# Computed binding of a nanobody to an acidobacterial receiver domain

## Sequences and site

The target is a cyclic-phosphate processing receiver domain-containing protein from Acidobacteriota, possibly one domain of a longer chain. The binder is a nanobody (VHH) of 122 residues.

Target: MTERILIVEDDEGRCNWFRAQLLNYELDITCDVTEAICWLKERDYRVIFLDHDLVTEQYEATDFDDERTGYAVAQWLAAHPEYQREAEIVIHSLNYPGAERMLRVLQESGRQARHIPFTTLMMDPPL

Starting design: EVQLQASGGGFVQPGGSLRLSCAASGAISNIYITGWFRQAPGKEREFVSAIDIGRGGRHYYADSVKGRFTISRDNSKNTVYLQMNSLRAEDTATYYCAWILLDDDGLLHLYWGQGTQVTVSS

Here is the predicted structure of the unmutated complex.
Amino acid sequence: MTERILIVEDDEGRCNWFRAQLLNYELDITCDVTEAICWLKERDYRVIFLDHDLVTEQYEATDFDDERTGYAVAQWLAAHPEYQREAEIVIHSLNYPGAERMLRVLQESGRQARHIPFTTLMMDPPL
Amino acid sequence: EVQLQASGGGFVQPGGSLRLSCAASGAISNIYITGWFRQAPGKEREFVSAIDIGRGGRHYYADSVKGRFTISRDNSKNTVYLQMNSLRAEDTATYYCAWILLDDDGLLHLYWGQGTQVTVSS
């Protein structure tokens, strides 16, 4: 049975990197929070990779619409502990303030989560 | 082939400053991310700072260096800098620059420079 990985990411270069790195897994890749949550309800994942900034305007903004960032996915996972109980959560964002908020809400809910910035993932690839 | 040359390390007292440089040469195209890592003896290499060129040029810092270190680049010289102020003994490490380039097939490639030693000691 092939294991699944969820990747919440909007950048095509990073998505292509994940595809090339994780050839032995079934990859679900989306930048849409609603679609990600839909899959989290329907599928089991070994690892969930979460970026924070998921639309271009968020790259330069200092305030965010939390409902359209990876924070929304993290918040949903924290609020629904019956889903994805076996999954490892990796926040790969270079946005440290956003990643810290995501990490805090996940850890406070008892989830196994880590912040590994994307540059570190490339240095020491997962899995 | 891309080659990276890091320089500017040295010995400095606590509270001092150093400026690191990393110059890239060779077939430089589509620069995606440029940044700095460091490795202290007996520890894993850790992220320090980066410029995310592919995502609007935003500057990122590890929490341990935020407010003390400043990353910058000179686009005309293919060079990235790290200004390190208010240095502490725990900043002692070999500092490595790293560049990620996007190739013509849309794939990311990571390149490392040789390290430059920073030693903070009284």

Numbering is sequential along each chain and does not follow an antibody numbering scheme. Structures and outcomes alike are computed here, not measured.

The site on the target joins two kinds of surface. One is acidic, built from E9, D10, D11, D51 and D53, with the basic residue R14 close by. The other is largely nonpolar, and includes W17, L94, F118, M122 and M123.

The starting nanobody divides its work accordingly. In its CDR2, R55 forms salt bridges with the target's E9, D10 and D51, R58 forms one with D53, and D52 forms one with R14. In its CDR1, Y32 hydrogen-bonds to D11 and I33 lies against T119. In its CDR3, I100, L108 and L110 cover the nonpolar surface, while the backbone of G106 hydrogen-bonds to N16. Framework residues F37, R45, F47 and W112 extend the contact over L94, P117 and M123.

Each mutant below is built on the best design so far and compared with it.

## I100E

This mutant swaps the CDR3 isoleucine I100 for glutamate, and it is predicted to bind far worse. The best design so far is still the starting one. I100 rests against the target's M122, a nonpolar contact. With E100 the model settles on no reliable placement, so there are no new contacts to read. A likely reason is that a charged side chain gains nothing from M122 and pays for losing water.

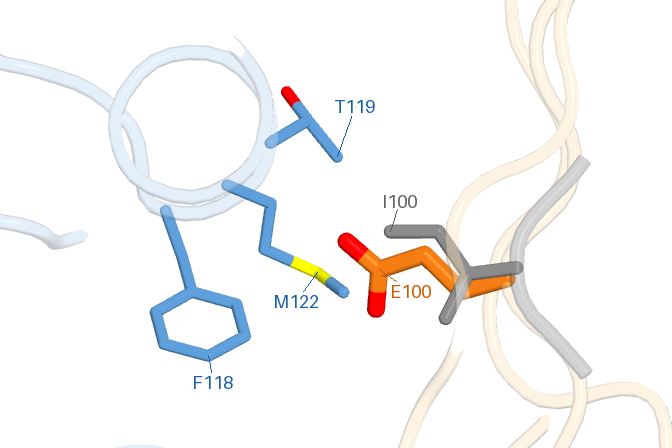
Close-up of I100E, with the old side chain in gray, the new one in orange and the target's F118, T119 and M122 in blue. Each close-up shows one of several predicted models, with close polar atoms joined by dashes; the text follows the consensus of the predictions, so the two can differ.

## I100R

The same isoleucine now becomes arginine, and the mutant scores far below the best design so far, which stays in place. Again the contact between I100 and the target's M122 is given up for a charged side chain, and again the modelled pose is not trustworthy. Since the negative and the positive side chain both do badly, the trouble probably lies in charge itself at this position rather than in its sign.

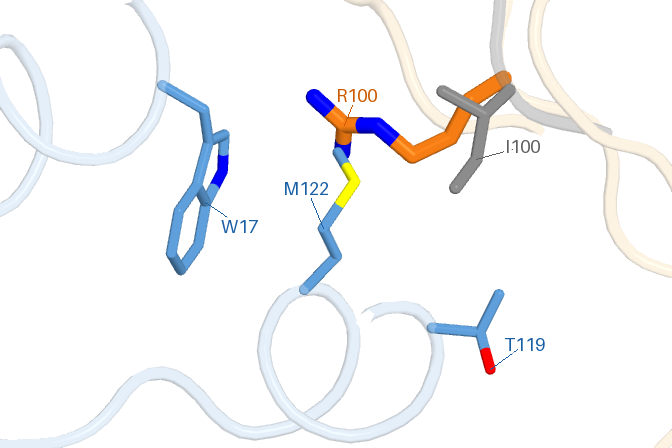
Close-up of I100R, the variant laid onto the earlier design's pose, with the target's W17, T119 and M122.

## L108F

Here the CDR3 leucine L108 becomes phenylalanine. The mutant is inferior by the score, by a plain margin, and is not carried forward. L108 sits among the target's G13, R14, W17, F118 and M122, and F108 touches the same five residues. Around it, the binder's Y32 gains a hydrogen bond to R14, and R55 gains contact with D11 and a hydrogen bond to Y59. The backbone hydrogen bond from G106 to N16 disappears. The larger aromatic ring may fit this spot less easily and disturb the loop, though the contacts alone do not settle it.

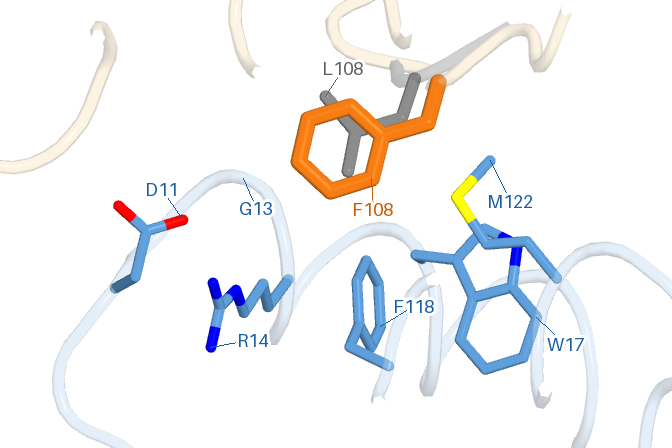
Close-up of L108F, with the target's D11, G13, R14, W17, F118 and M122.

## L107M and L110Q

Two CDR3 swaps come together: L107 to methionine and L110 to glutamine. The mutant ranks level with the best design so far and does not replace it. L107 has only a slight contact with the target's N16, and M107 adds an equally slight one with A20. L110 lies against M122 and M123, whereas Q110 keeps only M122. Elsewhere, Y32 gains a hydrogen bond to R14 and R55 gains contact with D11. Small gains and losses may cancel, but the pair cannot show what either swap does alone.

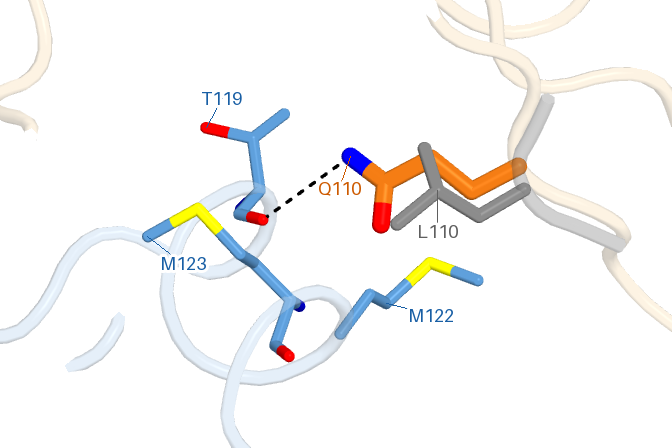
Close-up of L110Q, with the target's T119, M122 and M123.

## R55E and I100Y

This mutant changes R55 in CDR2 to glutamate and I100 in CDR3 to tyrosine. Its modelled interaction gets far weaker, and the best design so far stands. R55 bridges the target's E9, D10 and D51 and hydrogen-bonds to the backbone of D53, despite having the like-charged R14 nearby. I100 covers M122. No dependable pose emerges for either new side chain. Placing a negative charge among three acidic residues should cause repulsion, which probably contributes, but the share due to I100Y is unknown.

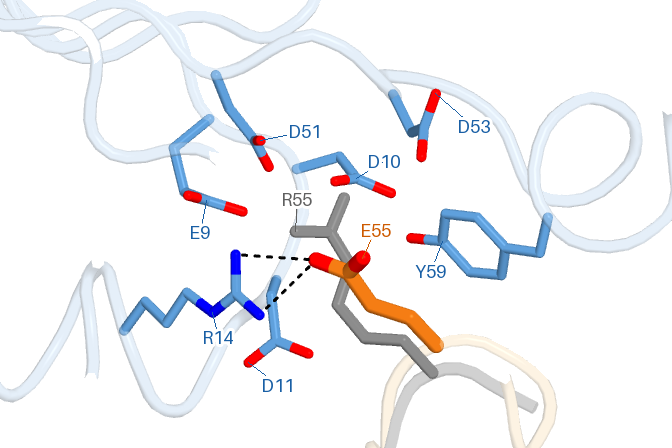
Close-up of R55E, with the target's E9, D10, D11, R14, D51, D53 and Y59.

## L108E

L108 is swapped for glutamate, and the mutant ranks far lower than the best design so far, which is kept. The leucine's contacts with the target's G13, R14, W17, F118 and M122 are replaced by no confidently modelled arrangement. Although R14 could in principle attract an acid, most of this surroundings is nonpolar, and a charged side chain is probably costly to bury there.

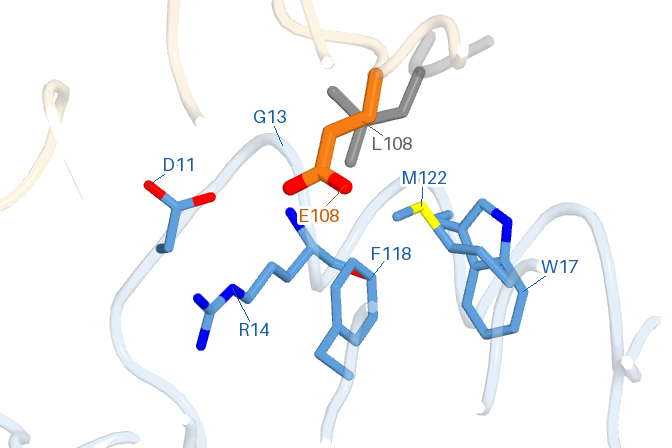
Close-up of L108E, with the target's D11, G13, R14, W17, F118 and M122.

## G54S and L107N

The next mutant swaps G54 in CDR2 for serine and L107 in CDR3 for asparagine. It is predicted to bind better and becomes the best design so far. G54 makes only a marginal contact with the target's D11, while S54 hydrogen-bonds to R14. Y32 also gains a hydrogen bond to R14. N107, by contrast, holds no steady contact with the target, where L107 had a slight one with N16. The new polar contacts with R14 offer a plausible reason for the gain, but the two swaps are not separated.

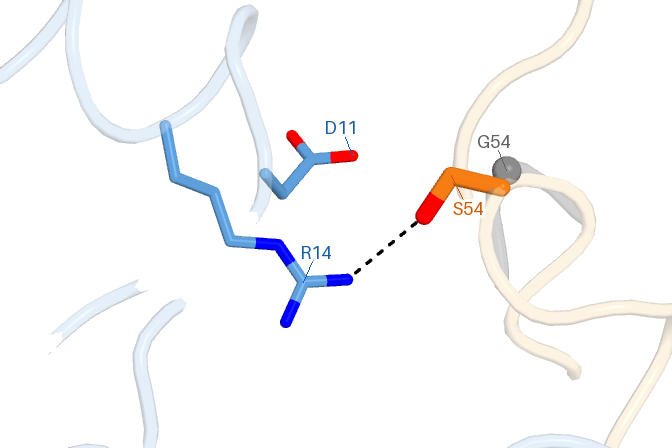
Close-up of G54S, with the target's D11 and R14.

## R55L and I100M

Built on the design with S54 and N107, this mutant changes R55 to leucine and I100 to methionine. It scores far below its parent, which remains the best design so far. R55 still bridges E9, D10 and D51 in that parent, and now also lies against the target's Y59; I100 still meets M122. The model finds no convincing pose for the mutant. Leucine cannot form salt bridges, so their loss is a probable cause, with the effect of I100M left open.

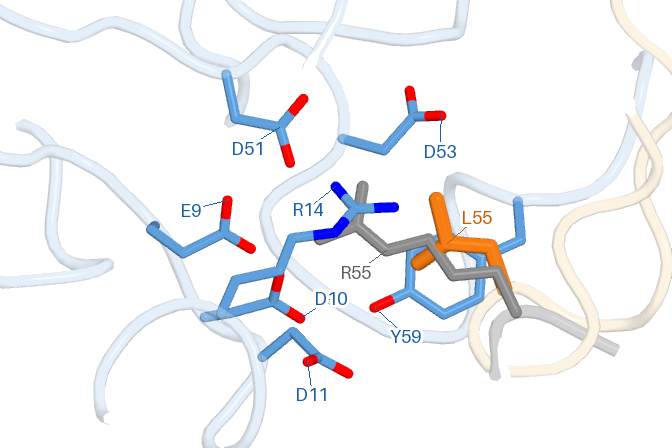
Close-up of R55L, with the target's E9, D10, D11, R14, D51, D53 and Y59.

## L108W

L108 becomes tryptophan, and the predicted binding is far worse, so the mutant is set aside. In the best design so far, L108 touches the target's G13, F118 and M122. W108 keeps G13 and M122 and reaches W17, but loses F118. Other contacts go too: F37 with T120, S54 with R14, and L110 with M122. The side chain is probably too bulky for this position, which would fit the losses around it.

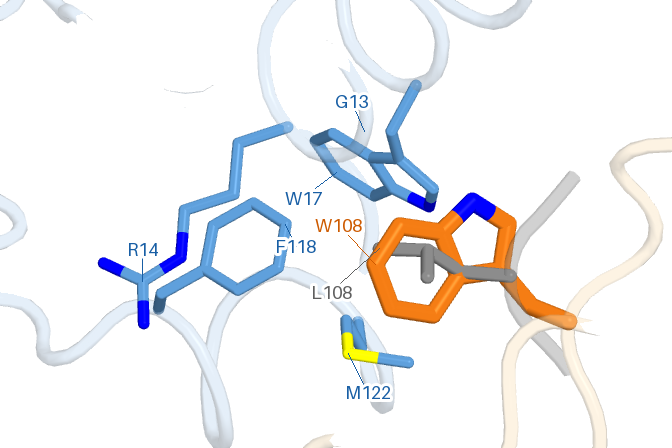
Close-up of L108W, with the target's G13, R14, W17, F118 and M122.

## D52K

The CDR2 aspartate D52 is swapped for lysine. By the score this mutant is far inferior, and the best design so far is unchanged. D52 forms a salt bridge with the target's R14 and also rests against L94. K52 has no confident placement. Reversing the charge turns an attraction to R14 into a likely repulsion, which is the simplest explanation.

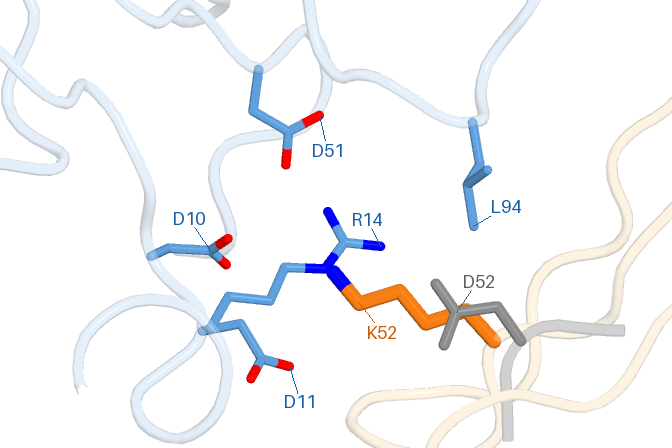
Close-up of D52K, with the target's D10, D11, R14, D51 and L94.

## R55A and R58L

Two CDR2 arginines are replaced at once, R55 by alanine and R58 by leucine. The mutant ranks far below the best design so far and is dropped. R55 bridges E9, D10 and D51; R58 bridges D53 and hydrogen-bonds to the backbone of the target's Q58 and A61. Neither A55 nor L58 keeps a steady contact with the target, and the hydrogen bond from S54 to R14 is lost as well. Removing two positive charges from an acidic surface probably explains the drop, without showing how much each one matters.

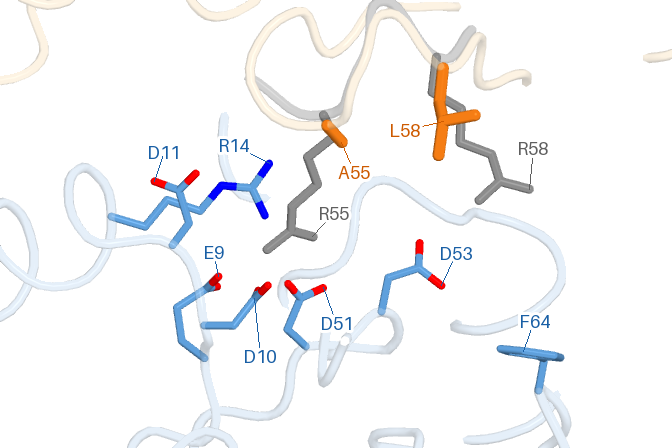
Close-up of R55A and R58L, with the target's E9, D10, D11, R14, D51, D53 and F64.

## S54D

S54 in CDR2 becomes aspartate. The modelled interaction gets weaker, by a plain rather than a large margin, and S54 is retained. The serine's hydrogen bond to the target's R14 is gone, and D54 instead lies near D11, another acid. Repulsion between the two negative charges is a reasonable inference.

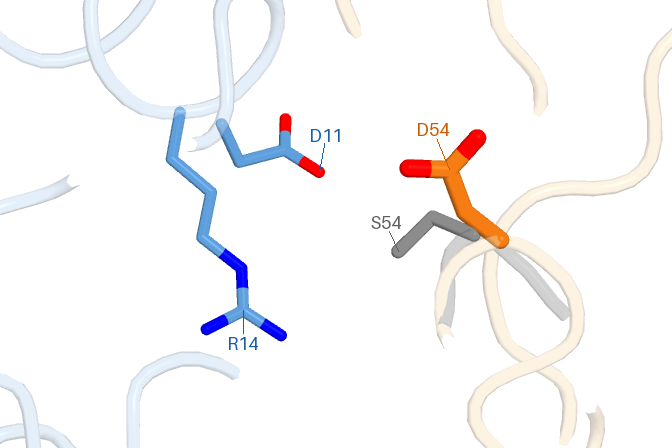
Close-up of S54D, with the target's D11 and R14.

## R55V and L108F

This mutant pairs R55 to valine with L108 to phenylalanine. It is predicted to bind far worse, leaving the best design so far in place. R55 supplies the salt bridges to E9, D10 and D51, and L108 touches G13, F118 and M122. No reliable pose shows what V55 or F108 would do. Valine has no charge to offer the acidic residues, which probably hurts. L108F alone cost less in the starting design, but that was a different background, so the shares remain uncertain.

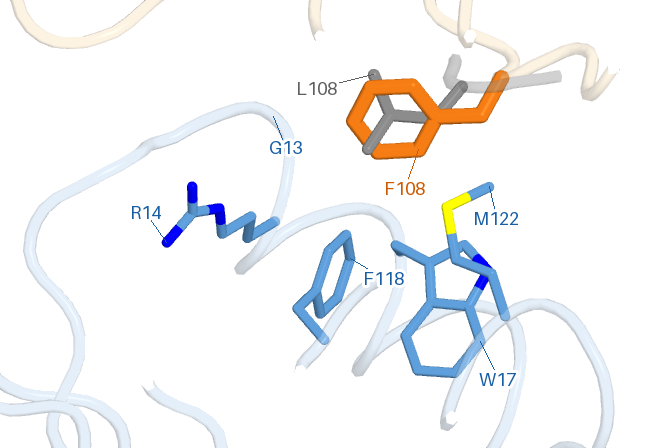
Close-up of L108F, with the target's G13, R14, W17, F118 and M122.

## R55L

R55 is now changed to leucine on its own. The mutant again scores far below the best design so far, which is kept. L55 has no steady contact with the target, so the salt bridges to E9, D10 and D51 vanish. Contacts with L94 from F47 and D52 are lost, as is the hydrogen bond from S54 to R14. With no second swap involved, the result ties a large predicted loss to this position, most likely through the missing positive charge.

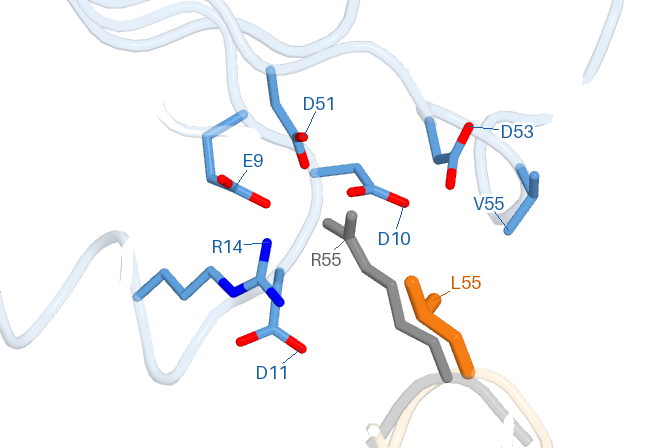
Close-up of R55L, with the target's E9, D10, D11, R14, D51, D53 and V55.

## I100V

I100 is trimmed to valine, a single swap. The mutant ranks higher and becomes the best design so far. V100 still rests against the target's M122, so the nonpolar contact survives. Y32 exchanges its hydrogen bond to R14 for one to the backbone of G13 and no longer lies against R14. I33 gains L94, while F37 loses T120. The slightly smaller side chain may simply fit better, but this mixture of gains and losses does not prove it.

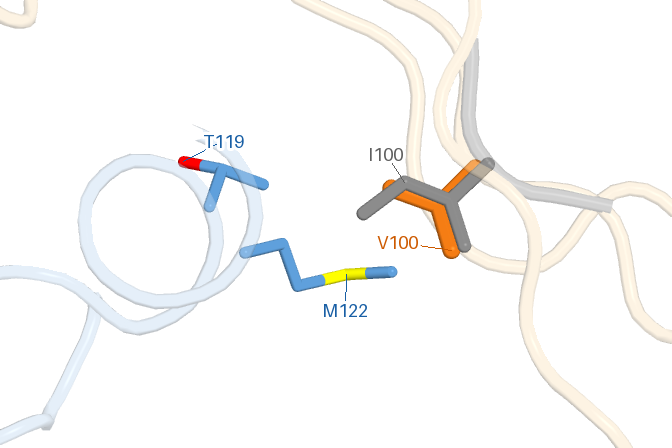
Close-up of I100V, with the target's T119 and M122.

## R55H and V100I

This mutant changes R55 to histidine and returns V100 to isoleucine. It is inferior by the score, by a plain margin, and V100 and R55 are both kept. H55 touches the target's D11 and Y59 and hydrogen-bonds to Y59, but the salt bridges to E9, D10 and D51 are absent. I100 still meets M122. Y32 regains its contacts with R14, F37 gains M123, and S54 loses its hydrogen bond to R14. Histidine is often uncharged near neutral pH, so it is probably a weaker partner for the acids. The return to isoleucine also undoes a swap that had helped alone, so both changes may contribute.

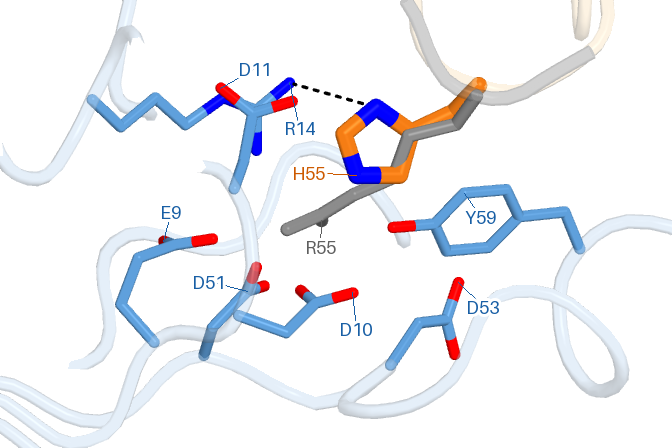
Close-up of R55H, with the target's E9, D10, D11, R14, D51, D53 and Y59.

## Y32W and N107L

Y32 in CDR1 becomes tryptophan, and N107 in CDR3 returns to the leucine of the starting design. The mutant is superior by the score and replaces the best design so far. W32 keeps the hydrogen bond to the target's D11 and the contact with it, and it touches G13 in place of the former hydrogen bond to that residue's backbone. L107 now lies against A20, where N107 had no steady contact. F37 also gains T120 and M123. More nonpolar contact is a plausible source of the gain, though the two swaps are not separated.

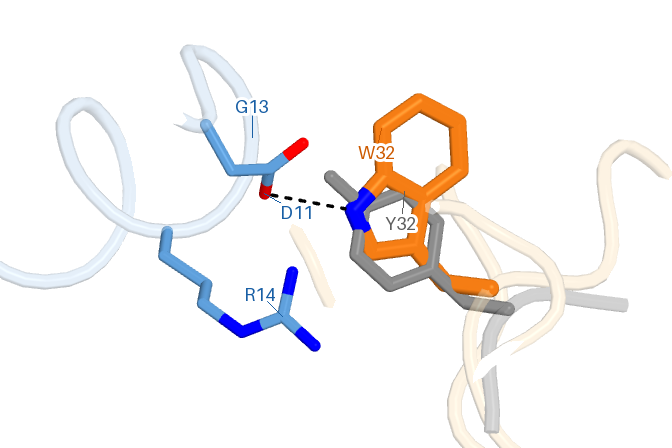
Close-up of Y32W, with the target's D11, G13 and R14.

## The final design

The last mutant is the best overall. It differs from the starting design by Y32W, G54S and I100V, and it is predicted to bind far better.

Final design: EVQLQASGGGFVQPGGSLRLSCAASGAISNIWITGWFRQAPGKEREFVSAIDISRGGRHYYADSVKGRFTISRDNSKNTVYLQMNSLRAEDTATYYCAWVLLDDDGLLHLYWGQGTQVTVSS

Its modelled interface is confident. R55 still bridges E9, D10 and D51, and D52 still bridges R14, joined there by the hydrogen bond from S54. V100, L107, L108 and L110 line the nonpolar side. The salt bridge from R58 to D53 is no longer among the contacts, but Y60 now hydrogen-bonds to D53.

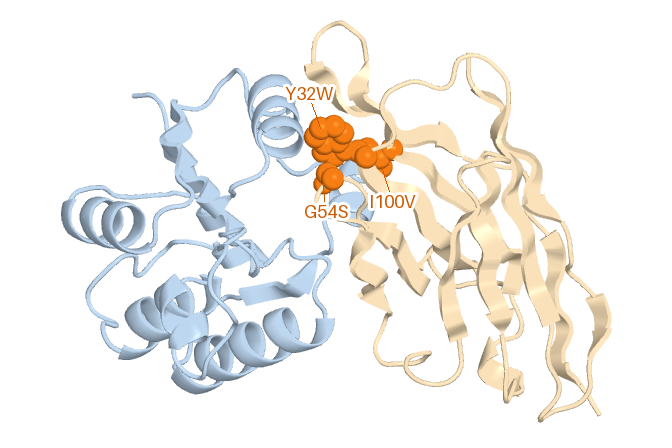
The whole final complex, with the target in pale blue, the binder in pale orange and the side chains that differ from the start as orange spheres.

## What this target wants from a binder

The predictions favor a binder that matches charge on the acidic side of the site and stays nonpolar on the other.

Position 55 carries the clearest demand. It favors arginine, facing the target's E9, D10 and D51. Leucine alone brings a large predicted loss, and glutamate, alanine, valine and histidine all appear in mutants that rank lower, though each came with a second swap. Position 52 favors a negative side chain opposite R14, since lysine does badly there. At position 54, serine is preferred to aspartate, which sits too near D11; its advantage over glycine is likely but was seen only alongside L107N.

On the nonpolar side, position 100 favors a compact aliphatic side chain against M122. Valine ranks above isoleucine, and either charge is strongly disfavored. Position 108 favors leucine: phenylalanine is worse, and tryptophan and glutamate far worse.

Other positions are less certain. Tryptophan at position 32 looks favorable beside D11 and G13, but it arrived together with N107L. Position 107 seems tolerant, as leucine, methionine and asparagine all occur in mutants that hold level or improve. Glutamine at position 110 was tried only with L107M, with no clear effect. R58 was replaced only together with R55, so its own worth is unresolved.

What to avoid, then, is losing the positive charge at position 55, reversing the charge at position 52, adding an acid close to D11, and placing charge at position 100 or charge or extra bulk at position 108.